The surface this antibody Fv covered on its target, a DUF1059 domain-containing protein from Nitrososphaerota, was mostly helical, with a connecting loop running between an acidic patch and a more hydrophobic one. Every structure and binding outcome here was computed, not measured.

Target sequence: MKYNIQKNITKSKLIKLKCSDYGFECGFSVEGDTEAVIEEFGAHTENEHGIDYSKEALMQFILRKTS

Starting Fv: VH: QVQLVQSGAEVKKPGASVKVSCKASGYTSDDDDAHWVRQAPGQGLEWMGRIRIIYGRIKYAPRLQDRVTMTRDTSTSTVYMELSSLRSEDTAVYYCAREEGYEITYWGQGTTVTVSS VL: DVVMTQSPLSLPVTLGQPASISCKSSQSLFVIELGSSLNWFQQRPGQSPRRLIYWASTRDSGVPDRFSGSGSGTDFTLKISRVEAEDVGVYYCMQGLFSPKTFGQGTRLEIK

Backbone model:
Amino acid sequence: MKYNIQKNITKSKLIKLKCSDYGFECGFSVEGDTEAVIEEFGAHTENEHGIDYSKEALMQFILRKTS
Amino acid sequence: QVQLVQSGAEVKKPGASVKVSCKASGYTSDDDDAHWVRQAPGQGLEWMGRIRIIYGRIKYAPRLQDRVTMTRDTSTSTVYMELSSLRSEDTAVYYCAREEGYEITYWGQGTTVTVSS
Amino acid sequence: DVVMTQSPLSLPVTLGQPASISCKSSQSLFVIELGSSLNWFQQRPGQSPRRLIYWASTRDSGVPDRFSGSGSGTDFTLKISRVEAEDVGVYYCMQGLFSPKTFGQGTRLEIK
């Protein structure tokens, strides 16, 4: 179920996440397809903020940007 | 039905290594994180690390990072945890776990590892 | 590491009576837009852990209505409205936000 939703979103548009939108005083942002954004944003928050977001949490951030 | 089936019990001497496998069957997605958690006799649960299966990104618990290696084989839906330089305090039941809905959901049956002289 | 503190550690309960278990996190588990990354697991004697509650208050599929979770941020509670014999075991909270993931000490529920 969730994979079909992910695939549909990634086929149609680039996505940007900004670290400052999630409660950090941080200028980092990433733009790309879903897979790139999950990996890069997740790695950033893990390395710089000690936050280990689950894959599903990262996907929810993305879904909220495209709704 | 999702099932996580782990490899059998192991008895090891101090200084040896152990590698535990965990095979997923059913409709488990390769996108989900896999976790390893252990439980020493009569004690609570200790998170060892996780592997984000499709991307291959791994995070180890700092206490264990020098001795633990996690790997995956997506062709067989199997994840592995190897713990080296074993000590008696590594005697525990080792669980694999997989995520659904943001959080750990499915647990394997556990693998008992006994480290004794 | 985020410390998860459970109370009580031992919980003898009469069949049919309510039970309540507290879990406190040393840091807020709140995730903007999503809620609090707090899980409850049940471990029956001799068995693997089983998820009861995730996201602080969401009951997992197949978990009886008598189990409920509440709380946000740092203070969380698991309640069992009427304890049954099958509820014997150890209950753990776990935070899923910070690395390393950490569990509470466990609360042993027993029928007295």

Numbering is sequential along each chain. At the start, heavy-chain R50 and R57 formed salt bridges with the acidic patch (target E39, E46 and D52). Light-chain L97, F98 and K101 held the target loop from I51 to Y53, while light-chain residues 31 to 34 covered target Y22, A57, Q60, F61 and R64.

The first mutant, heavy-chain G101L, seemed binding-neutral in the prediction. The glycine in CDR-H3 had no steady partner, and leucine reached target K2 without apparent benefit. The starting design remained the current lead.

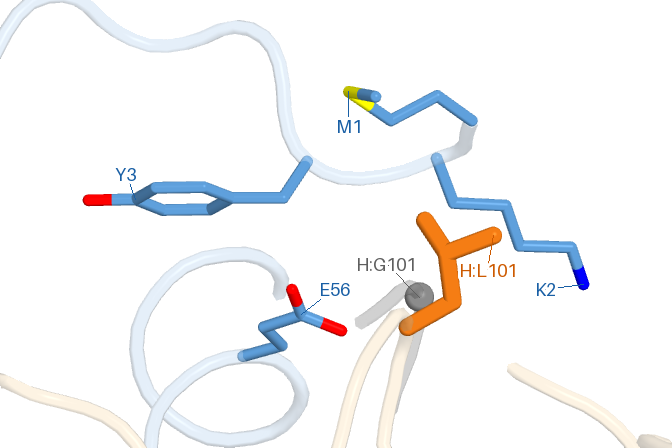
Heavy-chain G101L near target M1, K2, Y3 and E56, with the old side chain gray, the new one orange and target residues blue. In every panel, a dashed line is a polar contact in that particular model; only those that persist from model to model count as bonds in the text.

With heavy-chain R50G, predicted binding went down. Removing this CDR-H2 arginine erased its salt bridges to target E46 and D52. Heavy-chain K59 picked up target E46, but that apparently could not replace a side chain serving both acids.

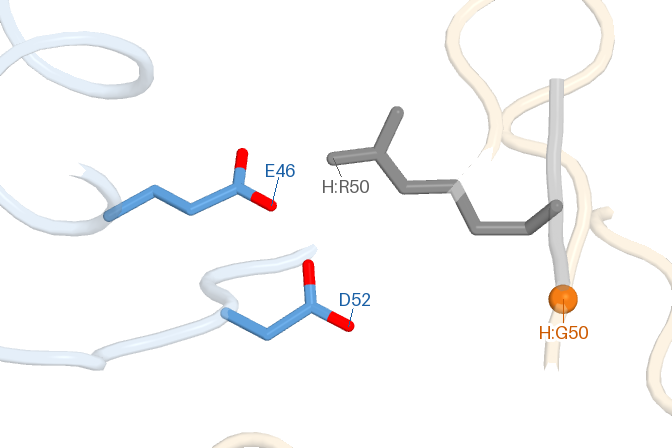
Heavy-chain R50G beside target E46 and D52.

The computed call for heavy-chain E103G was that binding was up. Neither residue made steady target contact from this CDR-H3 position, though heavy-chain R57 now lay against target E39. Shedding a negative charge near an acidic surface may have helped, as may a more flexible loop. This became the current lead.

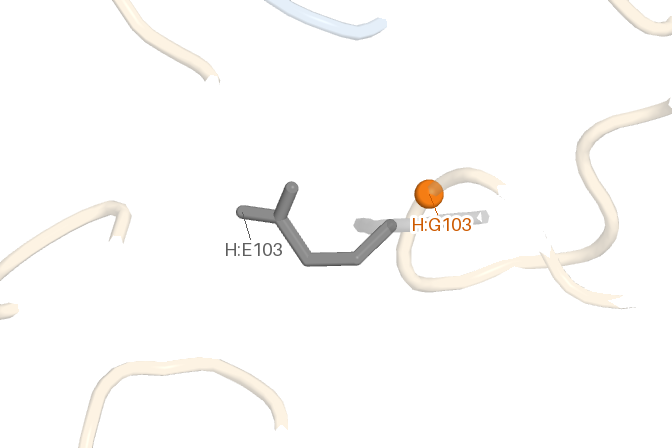
Heavy-chain E103G, with no target residue close enough to draw.

With heavy-chain D31A, E100N and G101A plus light-chain W55Y, the Fv was predicted to bind better. Heavy-chain position 31 traded its salt bridge with target K55 for a backbone hydrogen bond. Heavy-chain N100 came just within reach of target E56, and heavy-chain A101 settled against target K55 and M59. Light-chain Y55 hydrogen-bonded to target E56, which the tryptophan had only grazed. No single change could take the credit, and all four passed into the current lead.

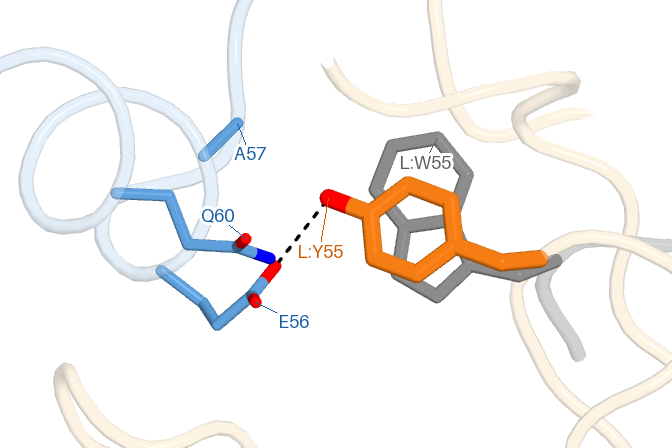
Light-chain W55Y beside target E56, A57 and Q60.

When light-chain S99K was applied, binding was expected to weaken. Serine in CDR-L3 had brushed target G50 and D52, whereas lysine brushed only G50 and formed no salt bridge. Such faint contacts did little to explain the loss.

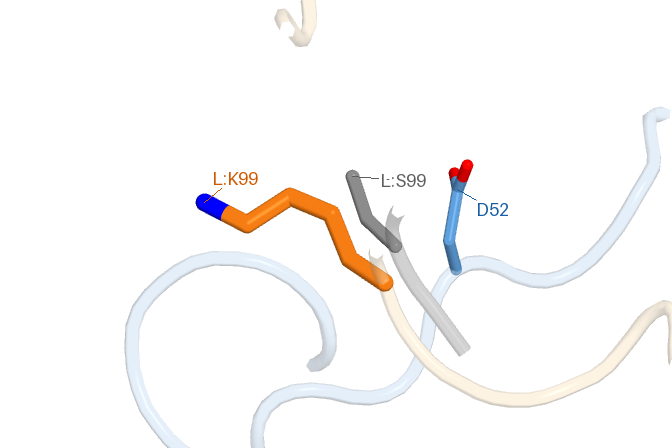
Light-chain S99K near target D52.

Light-chain V31T seemed to hurt predicted binding badly. Valine in CDR-L1 had rested on target F61, while threonine only skimmed target Y53 and F61, and contacts with target E35, E56 and M59 were lost elsewhere. The two side chains are nearly the same size, so the likely problem was a hydroxyl replacing a methyl beside aromatic rings.

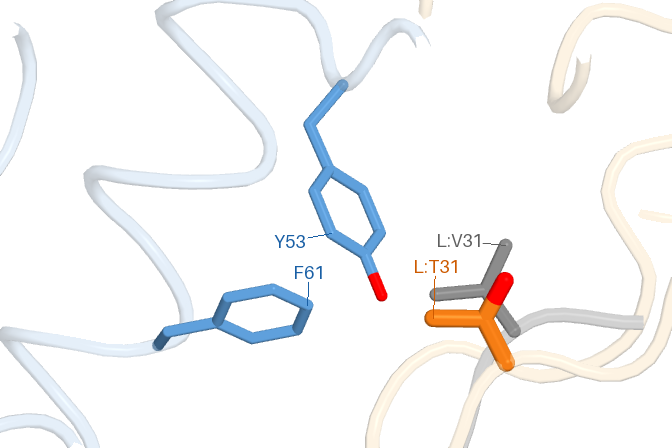
Light-chain V31T beside target Y53 and F61.

On combining heavy-chain R52F and Y102A with light-chain L34F and G96A, predicted binding went far down. Heavy-chain R52 had hydrogen-bonded to the backbone of target Y53, and light-chain L34 had fitted against target A57, Q60 and F61. The other two positions had made only glancing contact. The mutant could not be placed reliably on the target, so neither its contacts nor a culprit could be identified.

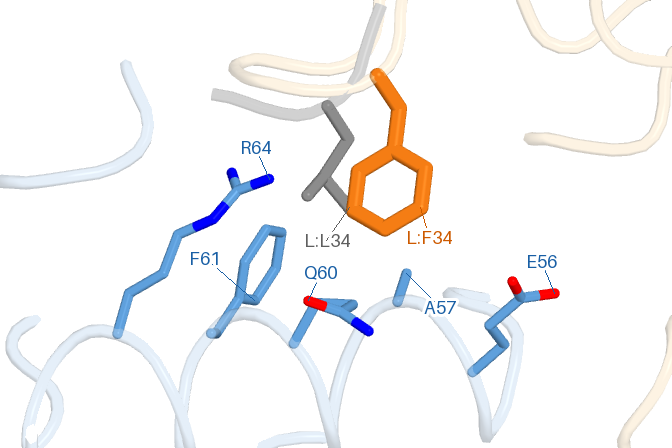
Light-chain L34F with target E56, A57, Q60, F61 and R64.

For light-chain Y55W, the call was that modelled binding was up. Back in CDR-L2, tryptophan kept the hydrogen bond and packing with target E56, and its larger ring also reached target A57. Light-chain V31 and L34 gained contact with target Y53 and R64, respectively. This became the current lead, and it suggested that the earlier combination had owed its gain to the heavy-chain changes.

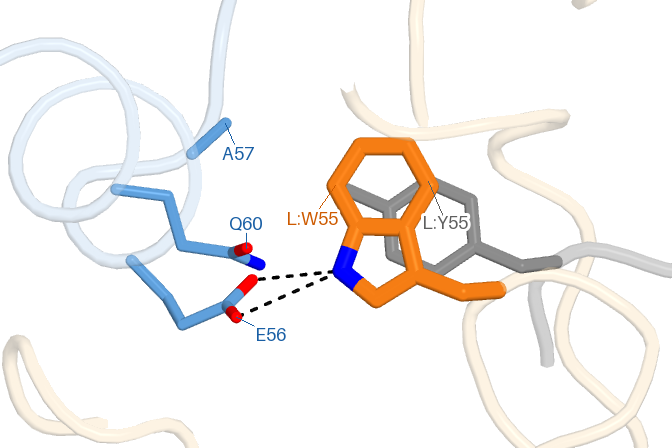
Light-chain Y55W beside target E56, A57 and Q60.

With heavy-chain A101L, the Fv was predicted to bind about equally well. Leucine lay against target K55 and M59 just as alanine had, so the extra bulk seemed tolerated but unnecessary. Alanine stayed.

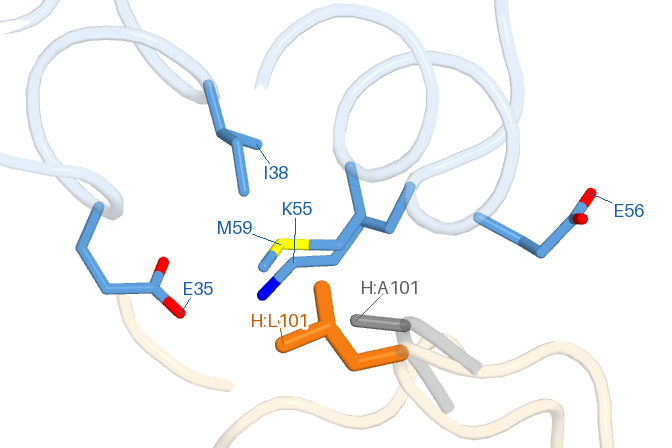
Heavy-chain A101L among target E35, I38, K55, E56 and M59.

When heavy-chain D33N was applied, modelled binding weakened sharply. This CDR-H1 aspartate had only just reached target K55. Asparagine had no steady contact, and heavy-chain R52 and A101 both lost their packing against that lysine. The negative charge may have helped hold it in place for its neighbours.

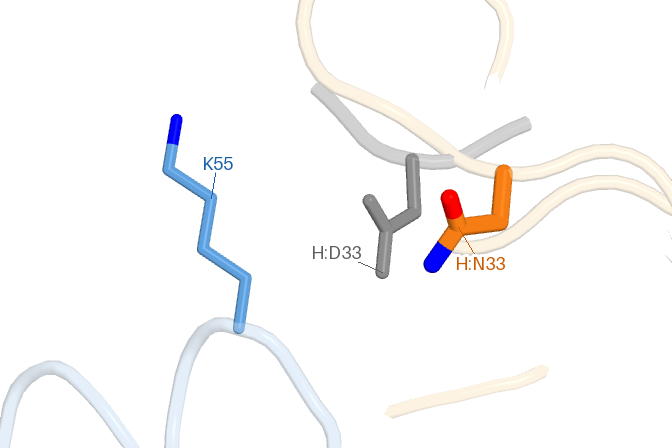
Heavy-chain D33N near target K55.

Heavy-chain A31W and G103R with light-chain F98Y and S99L seemed to hurt binding in the prediction. Heavy-chain W31 added packing against target E35 and K55, and heavy-chain R103 formed a salt bridge with target E56. Light-chain Y98 stayed on target I51, while light-chain L99 engaged target E46, G50 and D52 more closely than serine had. The richer contacts did not explain the decline.

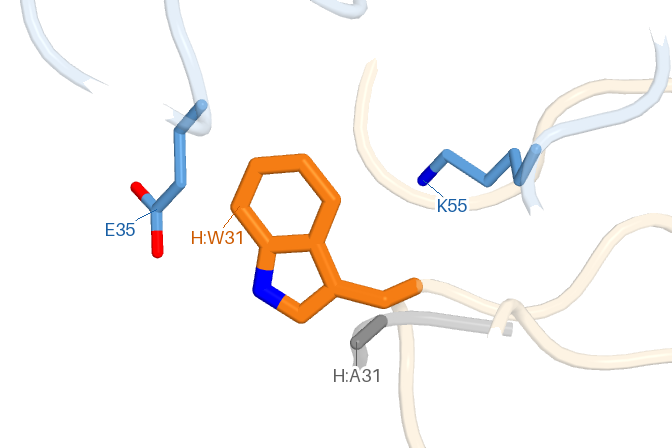
Heavy-chain A31W beside target E35 and K55.

With heavy-chain R50A and light-chain L34F, L97Y and F98V, predicted binding fell steeply, and no dependable model of the complex emerged. The old residues had supplied salt bridges to target E46 and D52 and hydrophobic contact around target I51, Y53 and F61. Losing the arginine plausibly contributed, given heavy-chain R50G, but the effects could not be separated.

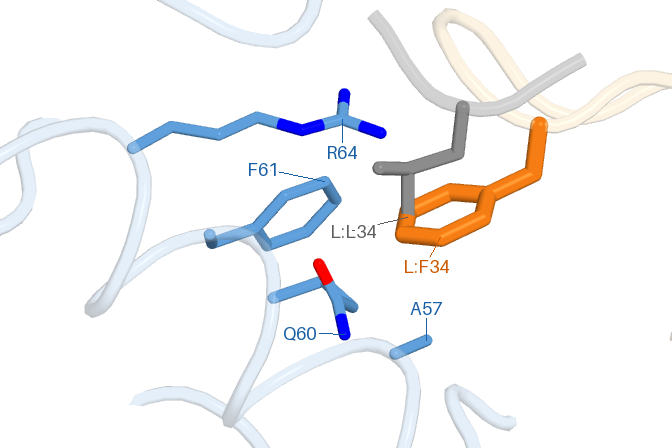
Light-chain L34F with target A57, Q60, F61 and R64.

The computed call for light-chain Y54F was flat. This framework position grazed target E56 with or without its hydroxyl, and the current lead kept tyrosine.

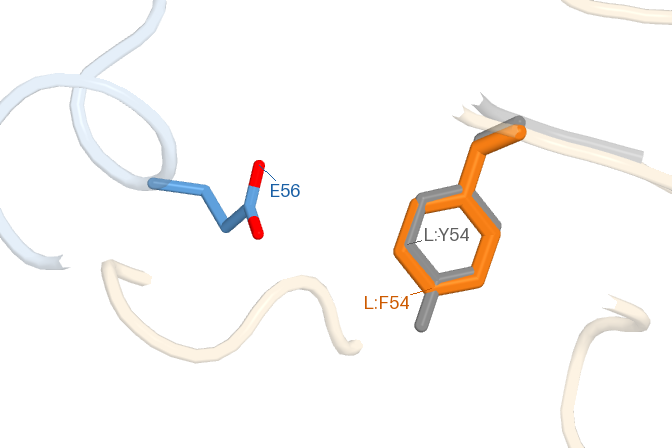
Light-chain Y54F near target E56.

Given heavy-chain Y102M, the Fv was expected to bind about as well as before. In the current lead, the tyrosine only skimmed target E56 and M59, and methionine skimmed E56 alone. There was apparently little to lose, and the change was not kept.

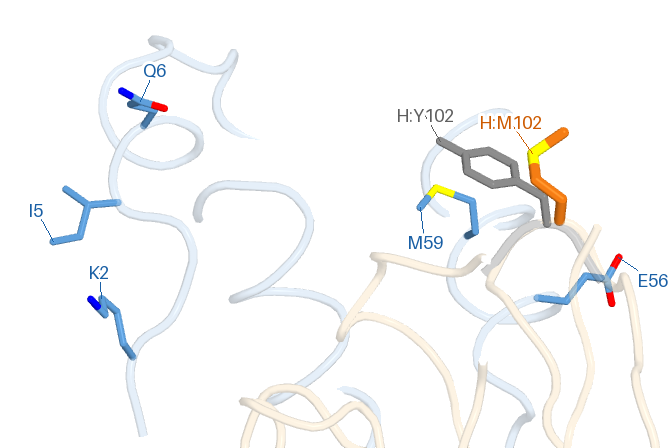
Heavy-chain Y102M with target K2, I5, Q6, E56 and M59.

When heavy-chain Y55K and E99K were applied with light-chain V31Y and E33Y, predicted binding weakened greatly. Heavy-chain K99 turned a like-charge approach to target E56 into a salt bridge. Light-chain Y33 spread over target Y22, F61 and R64 but lost the backbone hydrogen bond to R64. Heavy-chain position 55 let go of target E35, and light-chain position 31 let go of target F61. That last loss echoed light-chain V31T, although it was not isolated here.

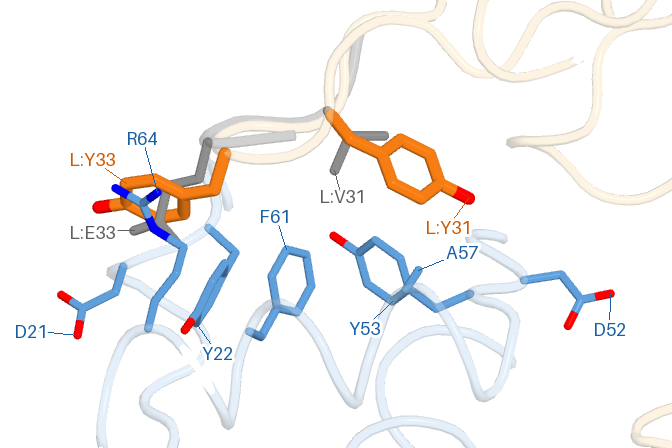
Light-chain V31Y and E33Y with target residues including Y22, Y53, F61 and R64.

Heavy-chain A31W and Y102D with light-chain E33F and L97Y seemed binding-neutral in the model. Heavy-chain W31 added contacts with target Y3, E35 and K55, while heavy-chain position 102 stayed peripheral. Light-chain F33 gained target Y22 but lost the hydrogen bond to target R64, and light-chain Y97 preserved leucine's hold on the target loop. Heavy-chain A101 lost its packing, so gains and losses may have cancelled. None of these changes was carried forward.

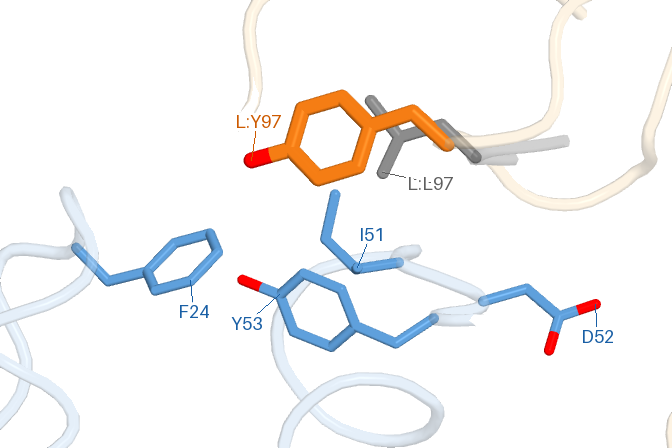
Light-chain L97Y beside target F24, I51, D52 and Y53.

With light-chain Y54N, predicted binding stayed put, as did the current lead. Asparagine turned a faint contact with target E56 into a hydrogen bond, which perhaps only repaid the cost of displacing water.

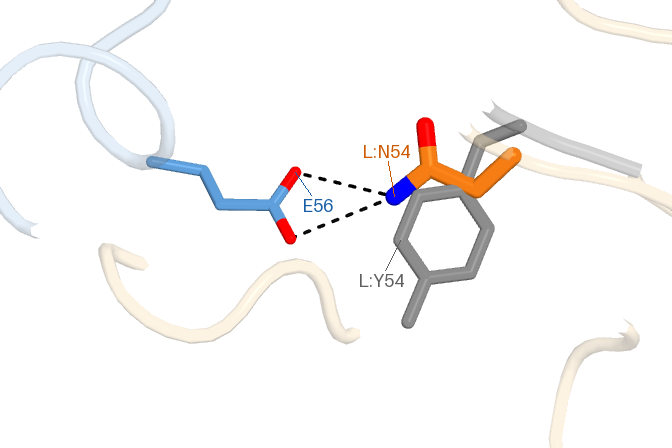
Light-chain Y54N near target E56.

The call for heavy-chain N100H was that computed binding was down. Both residues merely brushed target E56. With histidine, however, heavy-chain R52 and A101 lost their packing against target K55, heavy-chain A101 also left target M59, and heavy-chain D32 sat near the like-charged target E56. The larger ring may have shifted how the loops were seated.

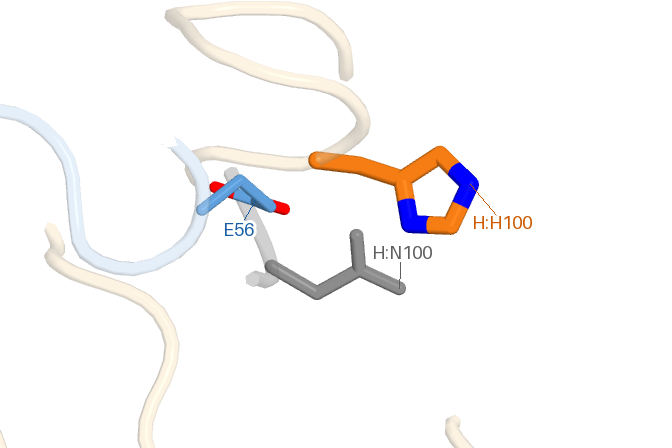
Heavy-chain N100H near target E56, with the old binder laid onto the new pose.

The best design overall was the lead left by light-chain Y55W, and it was predicted to bind far better than the start, with a confidently modelled interface. It carried heavy-chain D31A, E100N, G101A and E103G alongside the original light chain.

Its sequence: VH: QVQLVQSGAEVKKPGASVKVSCKASGYTSDADDAHWVRQAPGQGLEWMGRIRIIYGRIKYAPRLQDRVTMTRDTSTSTVYMELSSLRSEDTAVYYCARENAYGITYWGQGTTVTVSS VL: DVVMTQSPLSLPVTLGQPASISCKSSQSLFVIELGSSLNWFQQRPGQSPRRLIYWASTRDSGVPDRFSGSGSGTDFTLKISRVEAEDVGVYYCMQGLFSPKTFGQGTRLEIK

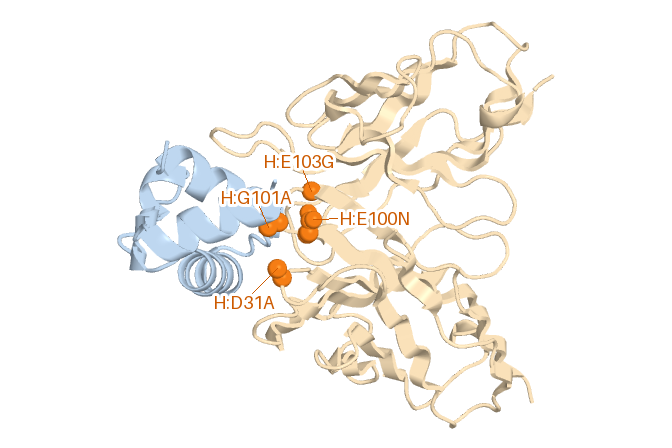
The whole final complex, with the target pale blue, the binder pale orange and side chains that differ from the start as orange spheres.

Taken together, the predictions favored positive charge facing target E39, E46 and D52, supplied by heavy-chain R50 and R57 and light-chain K101, though only R50 was tested. On the hydrophobic side, they favored a compact nonpolar residue at light-chain 31 against target F61, and tryptophan over tyrosine at light-chain 55 against target E56 and A57. Every lead also kept light-chain L34 on that helix and light-chain L97 and F98 on target I51. Around target K55, the preferred arrangement had an acid at heavy-chain 33, with heavy-chain R52 and either alanine or leucine at heavy-chain 101 resting on the lysine. Glycine did better than glutamate at heavy-chain 103.

The predictions argued against stripping the charge from heavy-chain D33 or R50, making light-chain V31 polar, and putting lysine at light-chain 99 or histidine at heavy-chain 100. Light-chain L34F appeared only in combinations that fared very poorly, so it remained suspect. Light-chain 54 and heavy-chain 102 tolerated single changes without benefit, and extra contacts alone were a poor guide to predicted binding.